# Mutating a nanobody against a response regulatory domain

The target is a response regulatory domain-containing protein from unclassified Acidobacteriota.

Target sequence: MASAPVVAIFNTNDDVVEMLRIVIEQVGLVAVSGHIDKIRRGEMSLRDFVEEHDPQVIIYDLVPPYDRGWRFLDHLRHAPGMAGRKFIITSTNAQRVREIIGDTAQVYEIVGKPYDINQLAEVVRRAAGGGSDLPDNARRV

Starting nanobody, numbered sequentially rather than by an antibody scheme: QVQLQESGGGLVQAGGSLRLSCAASGNTFSEKPMGWYRQAPGKEREFVAAISSQGLTIYADSVKGRFTISRDNAKNTVYLQMNSLKPEDTAVYYCASGDREYWGQGTQVTVSS

A model of the two together, with the target as the first chain:
Amino acid sequence: MASAPVVAIFNTNDDVVEMLRIVIEQVGLVAVSGHIDKIRRGEMSLRDFVEEHDPQVIIYDLVPPYDRGWRFLDHLRHAPGMAGRKFIITSTNAQRVREIIGDTAQVYEIVGKPYDINQLAEVVRRAAGGGSDLPDNARRV
Amino acid sequence: QVQLQESGGGLVQAGGSLRLSCAASGNTFSEKPMGWYRQAPGKEREFVAAISSQGLTIYADSVKGRFTISRDNAKNTVYLQMNSLKPEDTAVYYCASGDREYWGQGTQVTVSS
């Protein structure tokens, strides 16, 4: 079985999810989606999701309140099975998110909205493409 | 239940143009992304273009600048304007819902050199 890298999309807007899925697939990746609120409420198991899909890259839409949202995401990043997976955060207030995170090297990339969906797909492709990726906190979108 | 019907295919000389239409029925067309795909003989189906419910468009690199996707929500119709056609564009063109659950039957486009 071909093992194209898997990208998980955590967003509540179905139109965004469907368009992201198309562009992610166009760069040779497999896209899956999850409902982060269902995981937060315990209605969907993160462990089962990760075991089923094995995502290498996770696109996570971070909404206000940003400090609580980051705390939850940071908890997810450290859950069993999550080591080595790359997180790309989308937010309408990327500057505030960077301030809350502090050490932005903890995540692969932070992308402000509005974004060019094709440019986001290329960030995702690089994140899925391997260990020579050199992100830093000044990396542009 | 969604039904999609393509039309507008045909034979055209290289450099020419065609406009494909995709009529949708039985769904909430205006709330969903829609897309065009194509399949040449002996090849896998490939993405051509998509349009979001709010008019955001994406294109495969091979057609960017030559093809334009649009939608008319009053008519529940998606269009693909194909300009500067090349023999490599020869394929059956399919309309699909954005989640690709529903597909049309396809319309043949043949570009002669």

All structures and outcomes here are computed predictions, and none has been checked by experiment.

## 1. Pro33→Glu

Pro33, in the binder's CDR1, rests against the target's Glu18 and Met19. Once Pro33→Glu is made, the predicted interaction is severely undermined relative to the parent (the best design so far, here the starting one). The model finds no reliable binding arrangement. A negative charge is probably unwelcome so near the target's acidic Asp15 and Glu18.

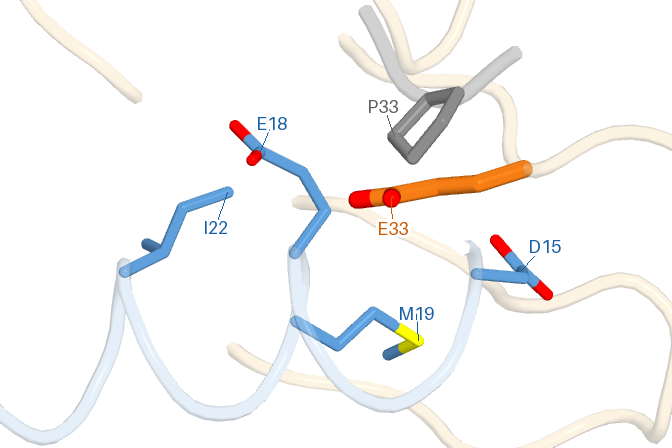
Pro33→Glu near target Asp15, Glu18, Met19 and Ile22, with the old side chain gray, the new one orange and target residues blue. In every panel, a dashed line is a polar contact in that particular model; a bond that most other predictions lack is treated as absent in the text.

## 2. Ile51→Arg/Ser53→Asp/Leu56→Trp

In CDR2, Ser53 hydrogen-bonds to the target's Asp15 through both backbone and side chain. Ile51 grazes target Met19, and Leu56 grazes Met19 and Ile117. With these mutations in place, the binder is predicted to underperform the parent, and its position becomes uncertain. Asp53 may repel the aspartate that serine bonded to, though either of the other mutations could contribute.

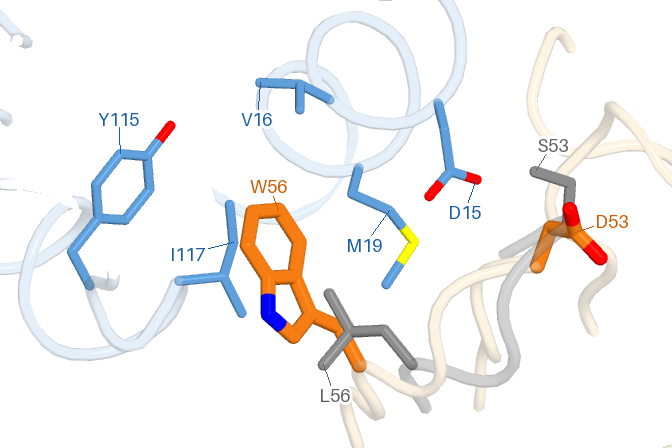
Leu56→Trp and Ser53→Asp, with target Asp15, Val16, Met19, Tyr115 and Ile117.

## 3. Lys32→Asn/Ser52→Gly/Asp99→Phe

The binder's Lys32 brushes target Asp15, Ser52 leans on Met19, and Asp99 in CDR3 sits near the like-charged Glu18. Consider replacing all three, which tends to worsen modelled binding. No clear docking emerges. Any relief from removing Asp99's charge may be outweighed by losing a positive charge and a packing side chain.

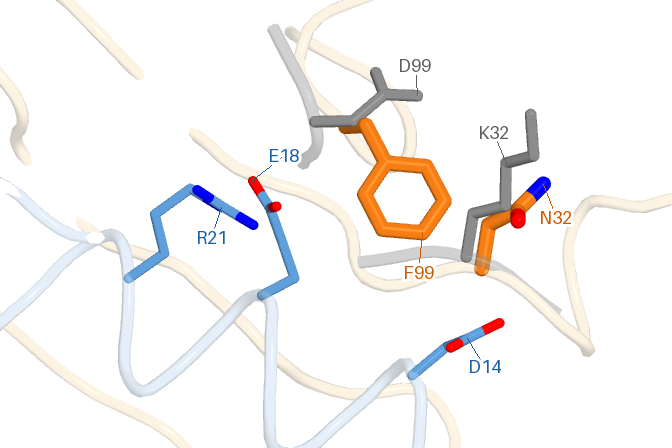
Asp99→Phe and Lys32→Asn, with target Asp14, Glu18 and Arg21.

## 4. Ala50→Val/Leu56→Gln/Arg100→Lys

The binder's Ala50 touches target Met19, Leu56 only skims Met19 and Ile117, and Arg100 forms a salt bridge with Glu25. Introduce these mutations and what you get is an improvement in predicted binding, so this variant becomes the parent.

Val50 reaches target Ile22 as well as Met19. Gln56 packs against Ile117 and hydrogen-bonds to the backbone of Tyr115 and Ile117, which leucine's side chain cannot do. Lys100 keeps the salt bridge, and the binder's Thr57 gains a backbone hydrogen bond to target Asn118. In exchange, Ser53 loses its bonds to Asp15, and Pro33 leaves Glu18. A better grip on the target's helix and the stretch around Ile117 plausibly outweighs those losses.

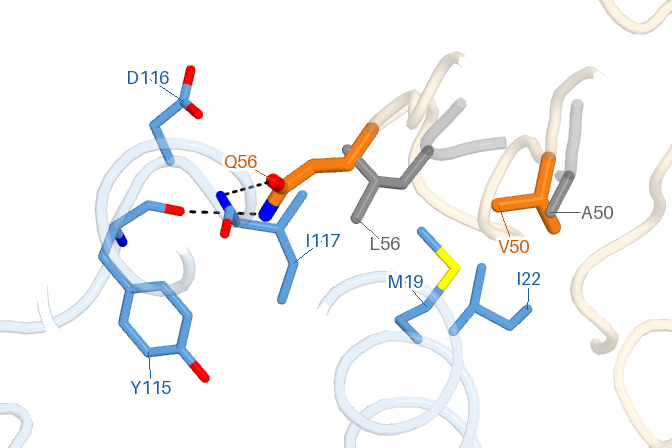
Leu56→Gln and Ala50→Val, with target Met19, Ile22, Tyr115, Asp116 and Ile117.

## 5. Ser52→Thr/Ser53→Gly/Lys100→Met

In the new parent, Ser52 lies against target Met19, Ser53 is at the fringe of Asp15, and Lys100 pairs with Glu25. This triple mutant should, by prediction, bind far less avidly than the parent. The model cannot place it with confidence. Methionine cannot form the salt bridge, but the CDR2 mutations could matter as much.

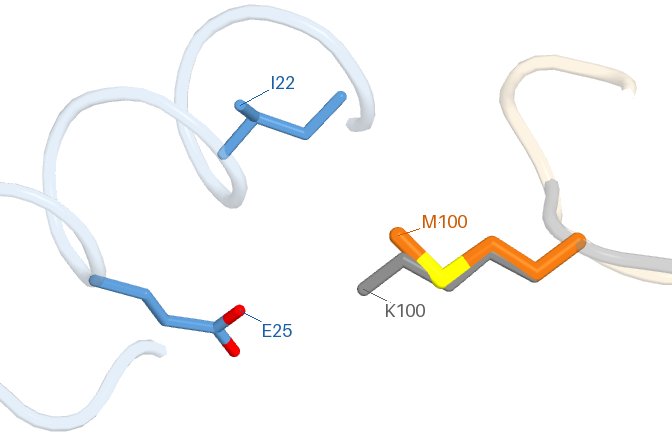
Lys100→Met overlaid on the parent's pose, with target Ile22 and Glu25.

## 6. Lys32→Arg/Val50→Ala/Gln56→Leu

The binder's Lys32 lightly touches target Asp15, Val50 covers Met19 and Ile22, and Gln56 bonds to the backbone of Tyr115 and Ile117. Once these mutations are made, the modelled interaction is weakened.

Arg32 only grazes Asp15 and Glu18. With positions 50 and 56 back at their starting residues, the old contacts return: Ser53 bonds to target Asp15 and Pro33 meets Glu18. But Ala50 falls short of Ile22, and the hydrogen bonds from positions 56 and 57 disappear. Those appear to be the more valuable set.

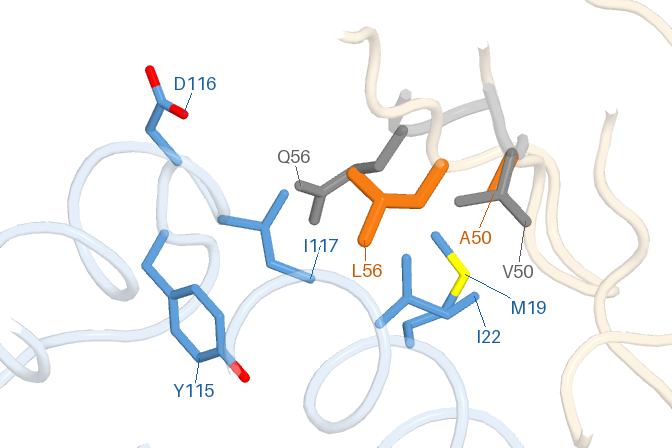
Gln56→Leu and Val50→Ala, with target Met19, Ile22, Tyr115, Asp116 and Ile117.

## 7. Pro33→Val/Ser52→Gly/Gln56→Leu

Pro33 in the parent sits against target Asp15 and Met19, Ser52 against Met19, and Gln56 against the backbone around Ile117. With all three replaced, the binder is expected to fall far short of the parent. It has no dependable pose. Losing glutamine's hydrogen bonds is a likely factor, though not separable here.

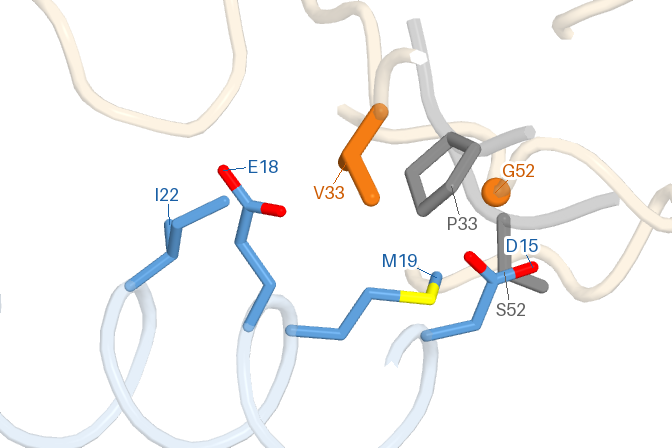
Pro33→Val and Ser52→Gly, with target Asp15, Glu18, Met19 and Ile22.

## 8. Pro33→Ile/Val50→His/Gly98→Phe

The binder's Pro33 and Val50 both contact target Met19, while Gly98 just reaches Glu18 and Ile22. Consider enlarging all three, which tends to worsen predicted binding sharply. The docking becomes unresolved. The added bulk may crowd the target's helix, and histidine would put a polar ring against hydrophobic side chains.

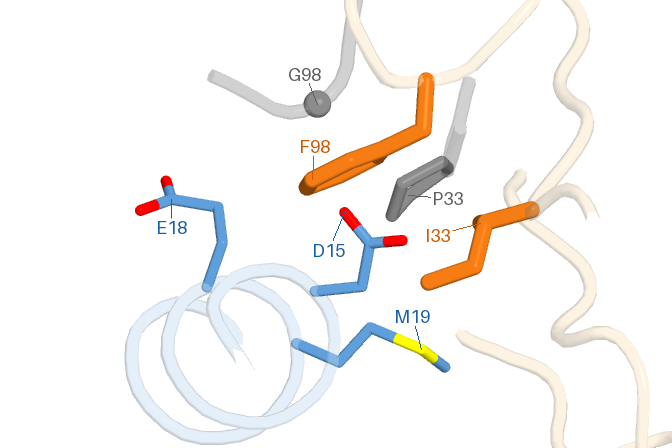
Pro33→Ile and Gly98→Phe, with target Asp15, Glu18 and Met19.

## 9. Gln56→Leu

This variant changes only the binder residue that bonds to the backbone of target Tyr115 and Ile117. Introduce Gln56→Leu and the result is a steep decline in computed binding, with no trustworthy pose.

Leucine is similar in size but has no amide, so the hydrogen bonds are probably what matters. Leu56 does allow a defined complex alongside Ala50, in the starting design and variant 6, which suggests that the dependence on glutamine varies with its neighbors.

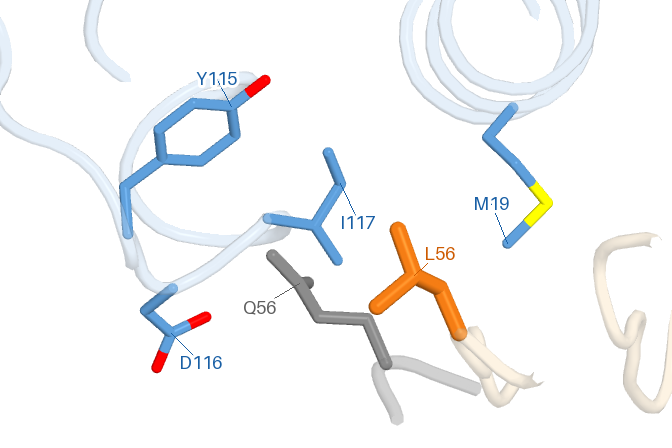
Gln56→Leu, with target Met19, Tyr115, Asp116 and Ile117.

## 10. Val50→Leu

The binder's Val50 spans target Met19 and Ile22. The Val50→Leu mutant is predicted to bind less avidly than the parent. Leu50 keeps Met19 but loses Ile22, and the framework residue Phe47 parts from target Gln26. Shape seems to count for more than size: valine branches at the beta carbon, next to the backbone, whereas leucine branches farther out.

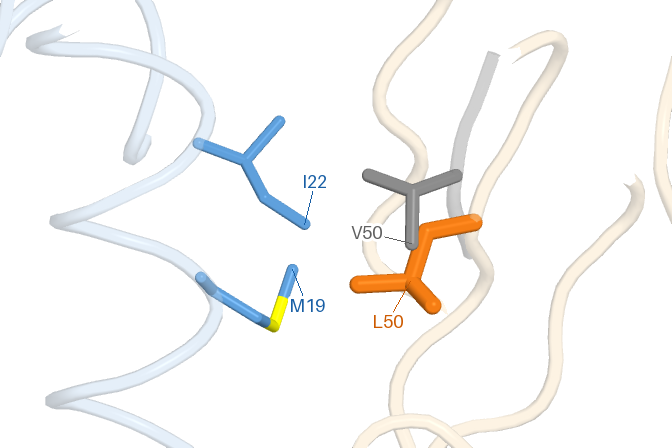
Val50→Leu, with target Met19 and Ile22.

## 11. Glu31→Lys/Lys32→Arg/Gln56→Arg

The binder's Glu31 and Lys32 both skirt target Asp15, and Gln56 holds the backbone near Ile117. Once these mutations are made, the predicted interaction is badly undermined, leaving no settled pose. Extra positive charge might suit Asp15, but the longer arginine at 56 probably cannot reproduce glutamine's bonding geometry.

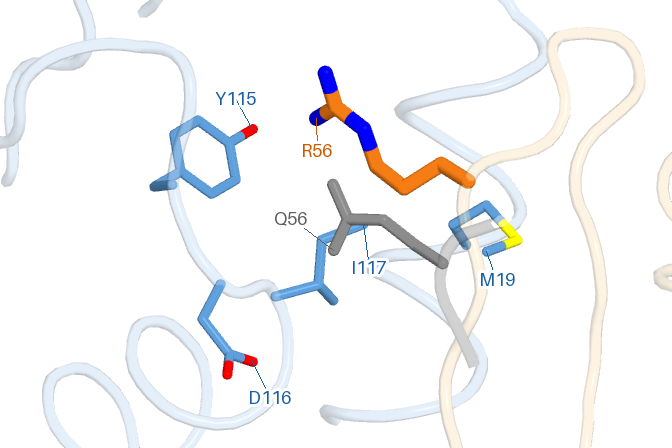
Gln56→Arg, with target Met19, Tyr115, Asp116 and Ile117.

## 12. Ser52→Ile/Ile58→Leu/Gly98→Tyr

The binder's Ile58 nestles among target Met19, Ile22, Val23 and Ile117. Ser52 meets Met19, and Gly98 lies at the edge of Glu18 and Ile22. With these mutations in place, the binder trails the parent by a wide margin in the model, and its placement is unclear. Crowding at 52 or 98, or a poorer fit at 58, could each be responsible.

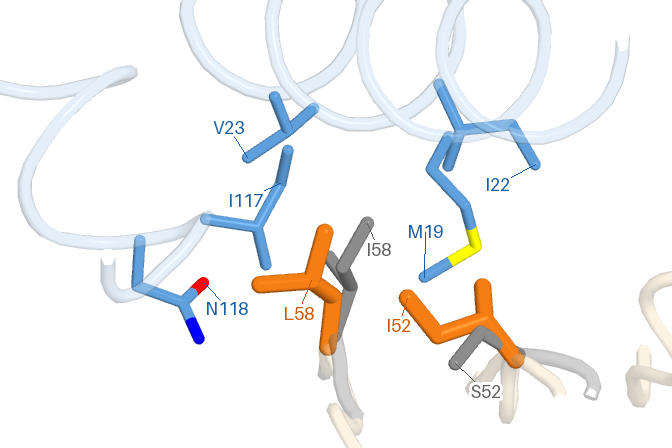
Ile58→Leu and Ser52→Ile overlaid on the parent's pose, with target Met19, Ile22, Val23, Ile117 and Asn118.

## 13. Pro33→Asn

The binder's Pro33 packs against target Asp15 and Met19. Consider Pro33→Asn, which tends to improve predicted binding and is carried forward as the new parent.

Asn33 keeps both contacts and adds a hydrogen bond to the backbone of Asp15, although binder Phe47 loses touch with target Gln26. A small, neutral amide seems well suited here, since it can donate a hydrogen bond without bringing the negative charge that glutamate does.

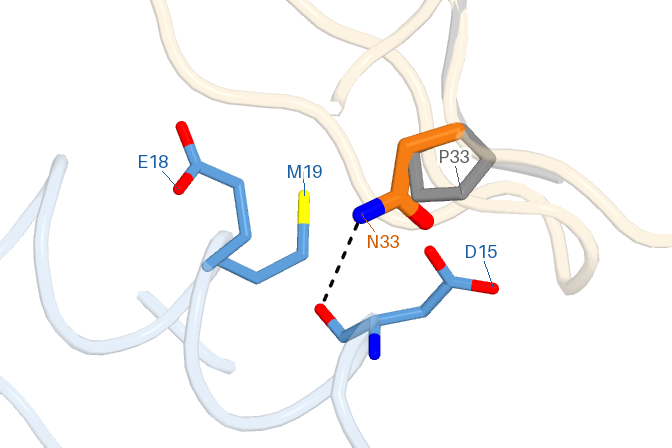
Pro33→Asn, with the earlier binder overlaid on the variant's pose beside target Asp15, Glu18 and Met19.

## 14. Lys32→Arg/Val50→Ile/Thr57→Ile

The binder's Lys32 makes only glancing contact with target Asp15, Val50 covers Met19 and Ile22, and Thr57 has a backbone hydrogen bond to Asn118. Introduce these mutations and you get a gain in modelled binding. All three pass into the parent.

Arg32 forms a salt bridge with Asp15. Ile50 keeps valine's beta branch and extends its reach to Glu18. Ile57 loses the Asn118 bond and contacts the target only lightly. Elsewhere in the binder, Asn33 gains a backbone hydrogen bond to Asp15, and Asp99 packs against Glu18. Tighter engagement of the helix is the likely benefit, but no single mutation can be credited. Arg32 makes no such bridge in variant 6, so it may need its new neighbors.

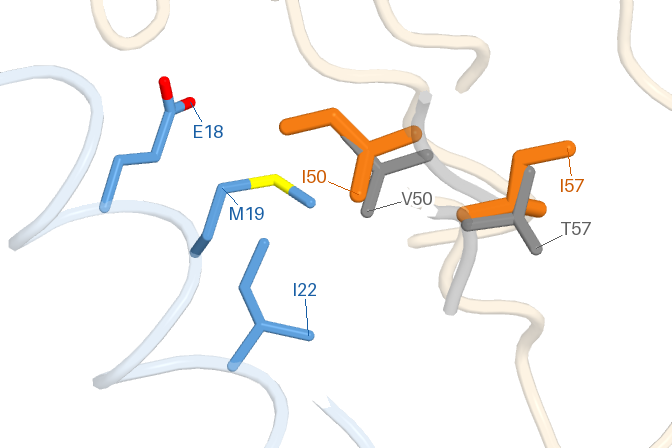
Val50→Ile and Thr57→Ile, with target Glu18, Met19 and Ile22.

## 15. Ser52→Met/Ile57→Tyr/Ile58→Thr

The binder's Ser52 touches target Met19, Ile57 is peripheral, and Ile58 packs against Met19, Ile22 and Ile117. This mutant should bind much less avidly than the parent, according to the model, which gives it no firm position. Threonine at 58 would offer a hydroxyl to a hydrophobic patch, and the two larger residues may also interfere.

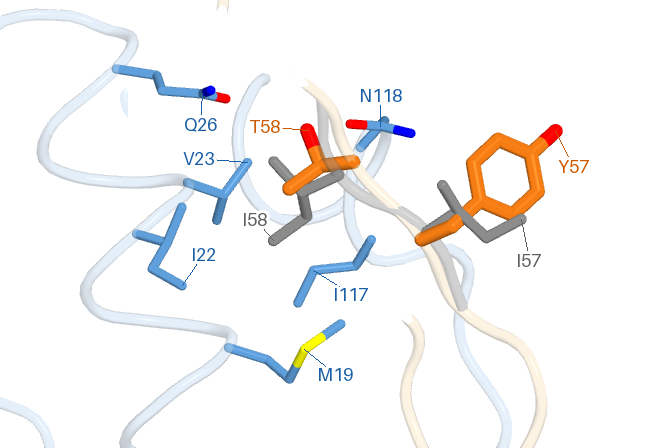
Ile58→Thr and Ile57→Tyr overlaid on the parent's pose, with target Met19, Ile22, Val23, Gln26, Ile117 and Asn118.

## 16. Glu31→Phe/Gln56→Met/Ile58→Lys

The binder's Glu31 is marginal to target Asp15, Gln56 bonds to the target's backbone, and Ile58 fills the patch around Ile22. Once these mutations are made, the computed interaction is greatly weakened and no convincing complex forms. Methionine lacks glutamine's amide, and lysine would push a charge among hydrophobic side chains. Either could be costly.

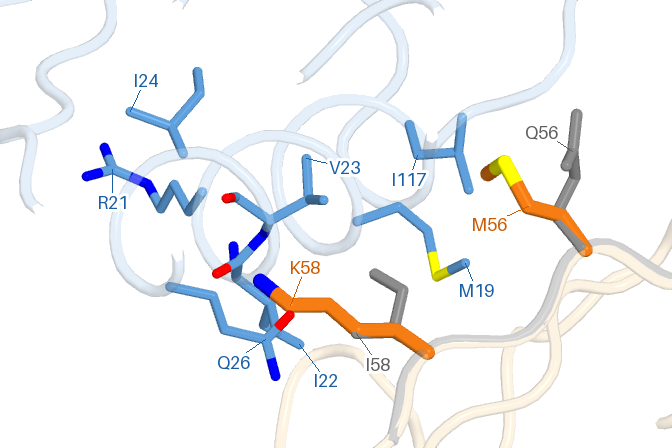
Gln56→Met and Ile58→Lys overlaid on the parent's pose, with target Met19, Arg21, Ile22, Val23, Ile24, Gln26 and Ile117.

## 17. Asn33→Leu

The parent's Asn33 hydrogen-bonds to target Asp15 and Glu18 and packs against Met19. With Asn33→Leu in place, the binder is predicted to underperform the parent badly.

Leu33 touches all three residues and keeps its own backbone bond to Asp15, but the side-chain hydrogen bonds are gone. Binder Arg32 also loses its salt bridge, and Ile50 loses Glu18. Asp99 no longer sits near Glu18's like charge, but that does not compensate. Asparagine's amide appears to organize this part of the interface in a way packing alone cannot.

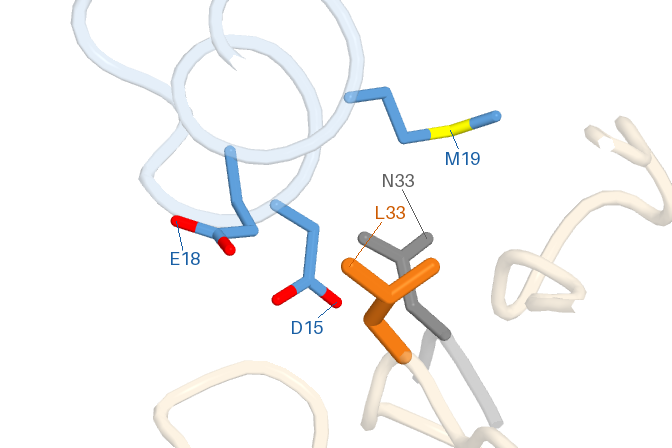
Asn33→Leu, with target Asp15, Glu18 and Met19.

## 18. Asn33→Val/Gln54→Arg/Gln56→Leu

The binder's Asn33 and Gln56 hydrogen-bond to the target around Asp15 and Ile117, respectively, while Gln54 has no consistent contact. Consider this combination, which tends to worsen predicted binding drastically and leaves the docking undefined. Removing both amides is the likely cause, consistent with variants 9 and 17.

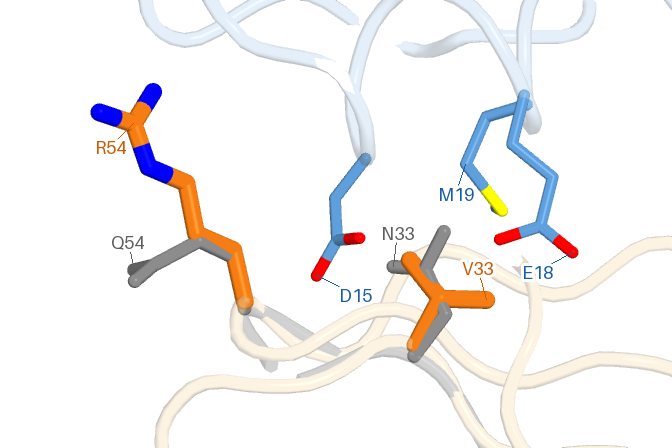
Asn33→Val and Gln54→Arg overlaid on the parent's pose, with target Asp15, Glu18 and Met19.

## What this target wants from a binder

Variant 14 is the best design overall, with a confidently modelled interface and far better predicted binding than the start. It carries Lys32→Arg/Pro33→Asn/Ala50→Ile/Leu56→Gln/Thr57→Ile/Arg100→Lys.

Final sequence: QVQLQESGGGLVQAGGSLRLSCAASGNTFSERNMGWYRQAPGKEREFVAIISSQGQIIYADSVKGRFTISRDNAKNTVYLQMNSLKPEDTAVYYCASGDKEYWGQGTQVTVSS

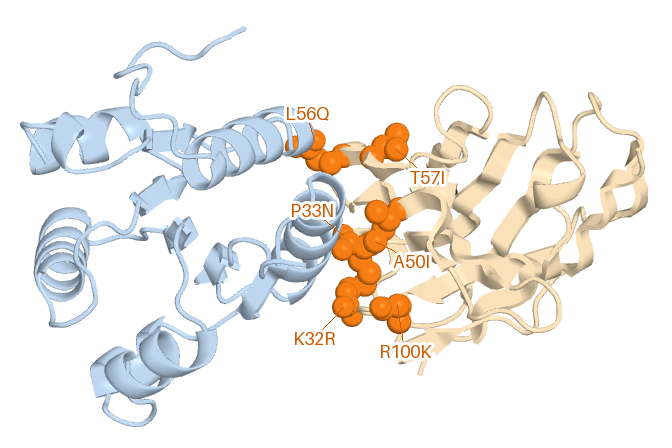
The final complex, with the target pale blue, the binder pale orange and side chains that differ from the start as orange spheres.

The predictions favor a hydrophobic center flanked by hydrogen bonds. The center is the target's Met19, Ile22 and Ile117, met by beta-branched side chains at binder positions 50 and 58. Binder Phe47 and a small Ser52 add packing, and the backbone of Tyr59 bonds to target Gln26.

The clearest preferences, each supported by single mutations, are for neutral amides on the binder's flanks: Asn33 toward target Asp15 and Glu18, and Gln56 toward the backbone of Tyr115 and Ile117. Binder Arg32 complements Asp15, though its separate contribution is untested, as are those of Ile57 and Lys100.

The predictions argue against glutamate at binder position 33, against trading either amide for a hydrophobic side chain, and against leucine at 50. More tentatively, since these mutations only appear in combinations, they discourage replacing Ser52, putting polar or charged residues at 58, and adding aromatic bulk at 98.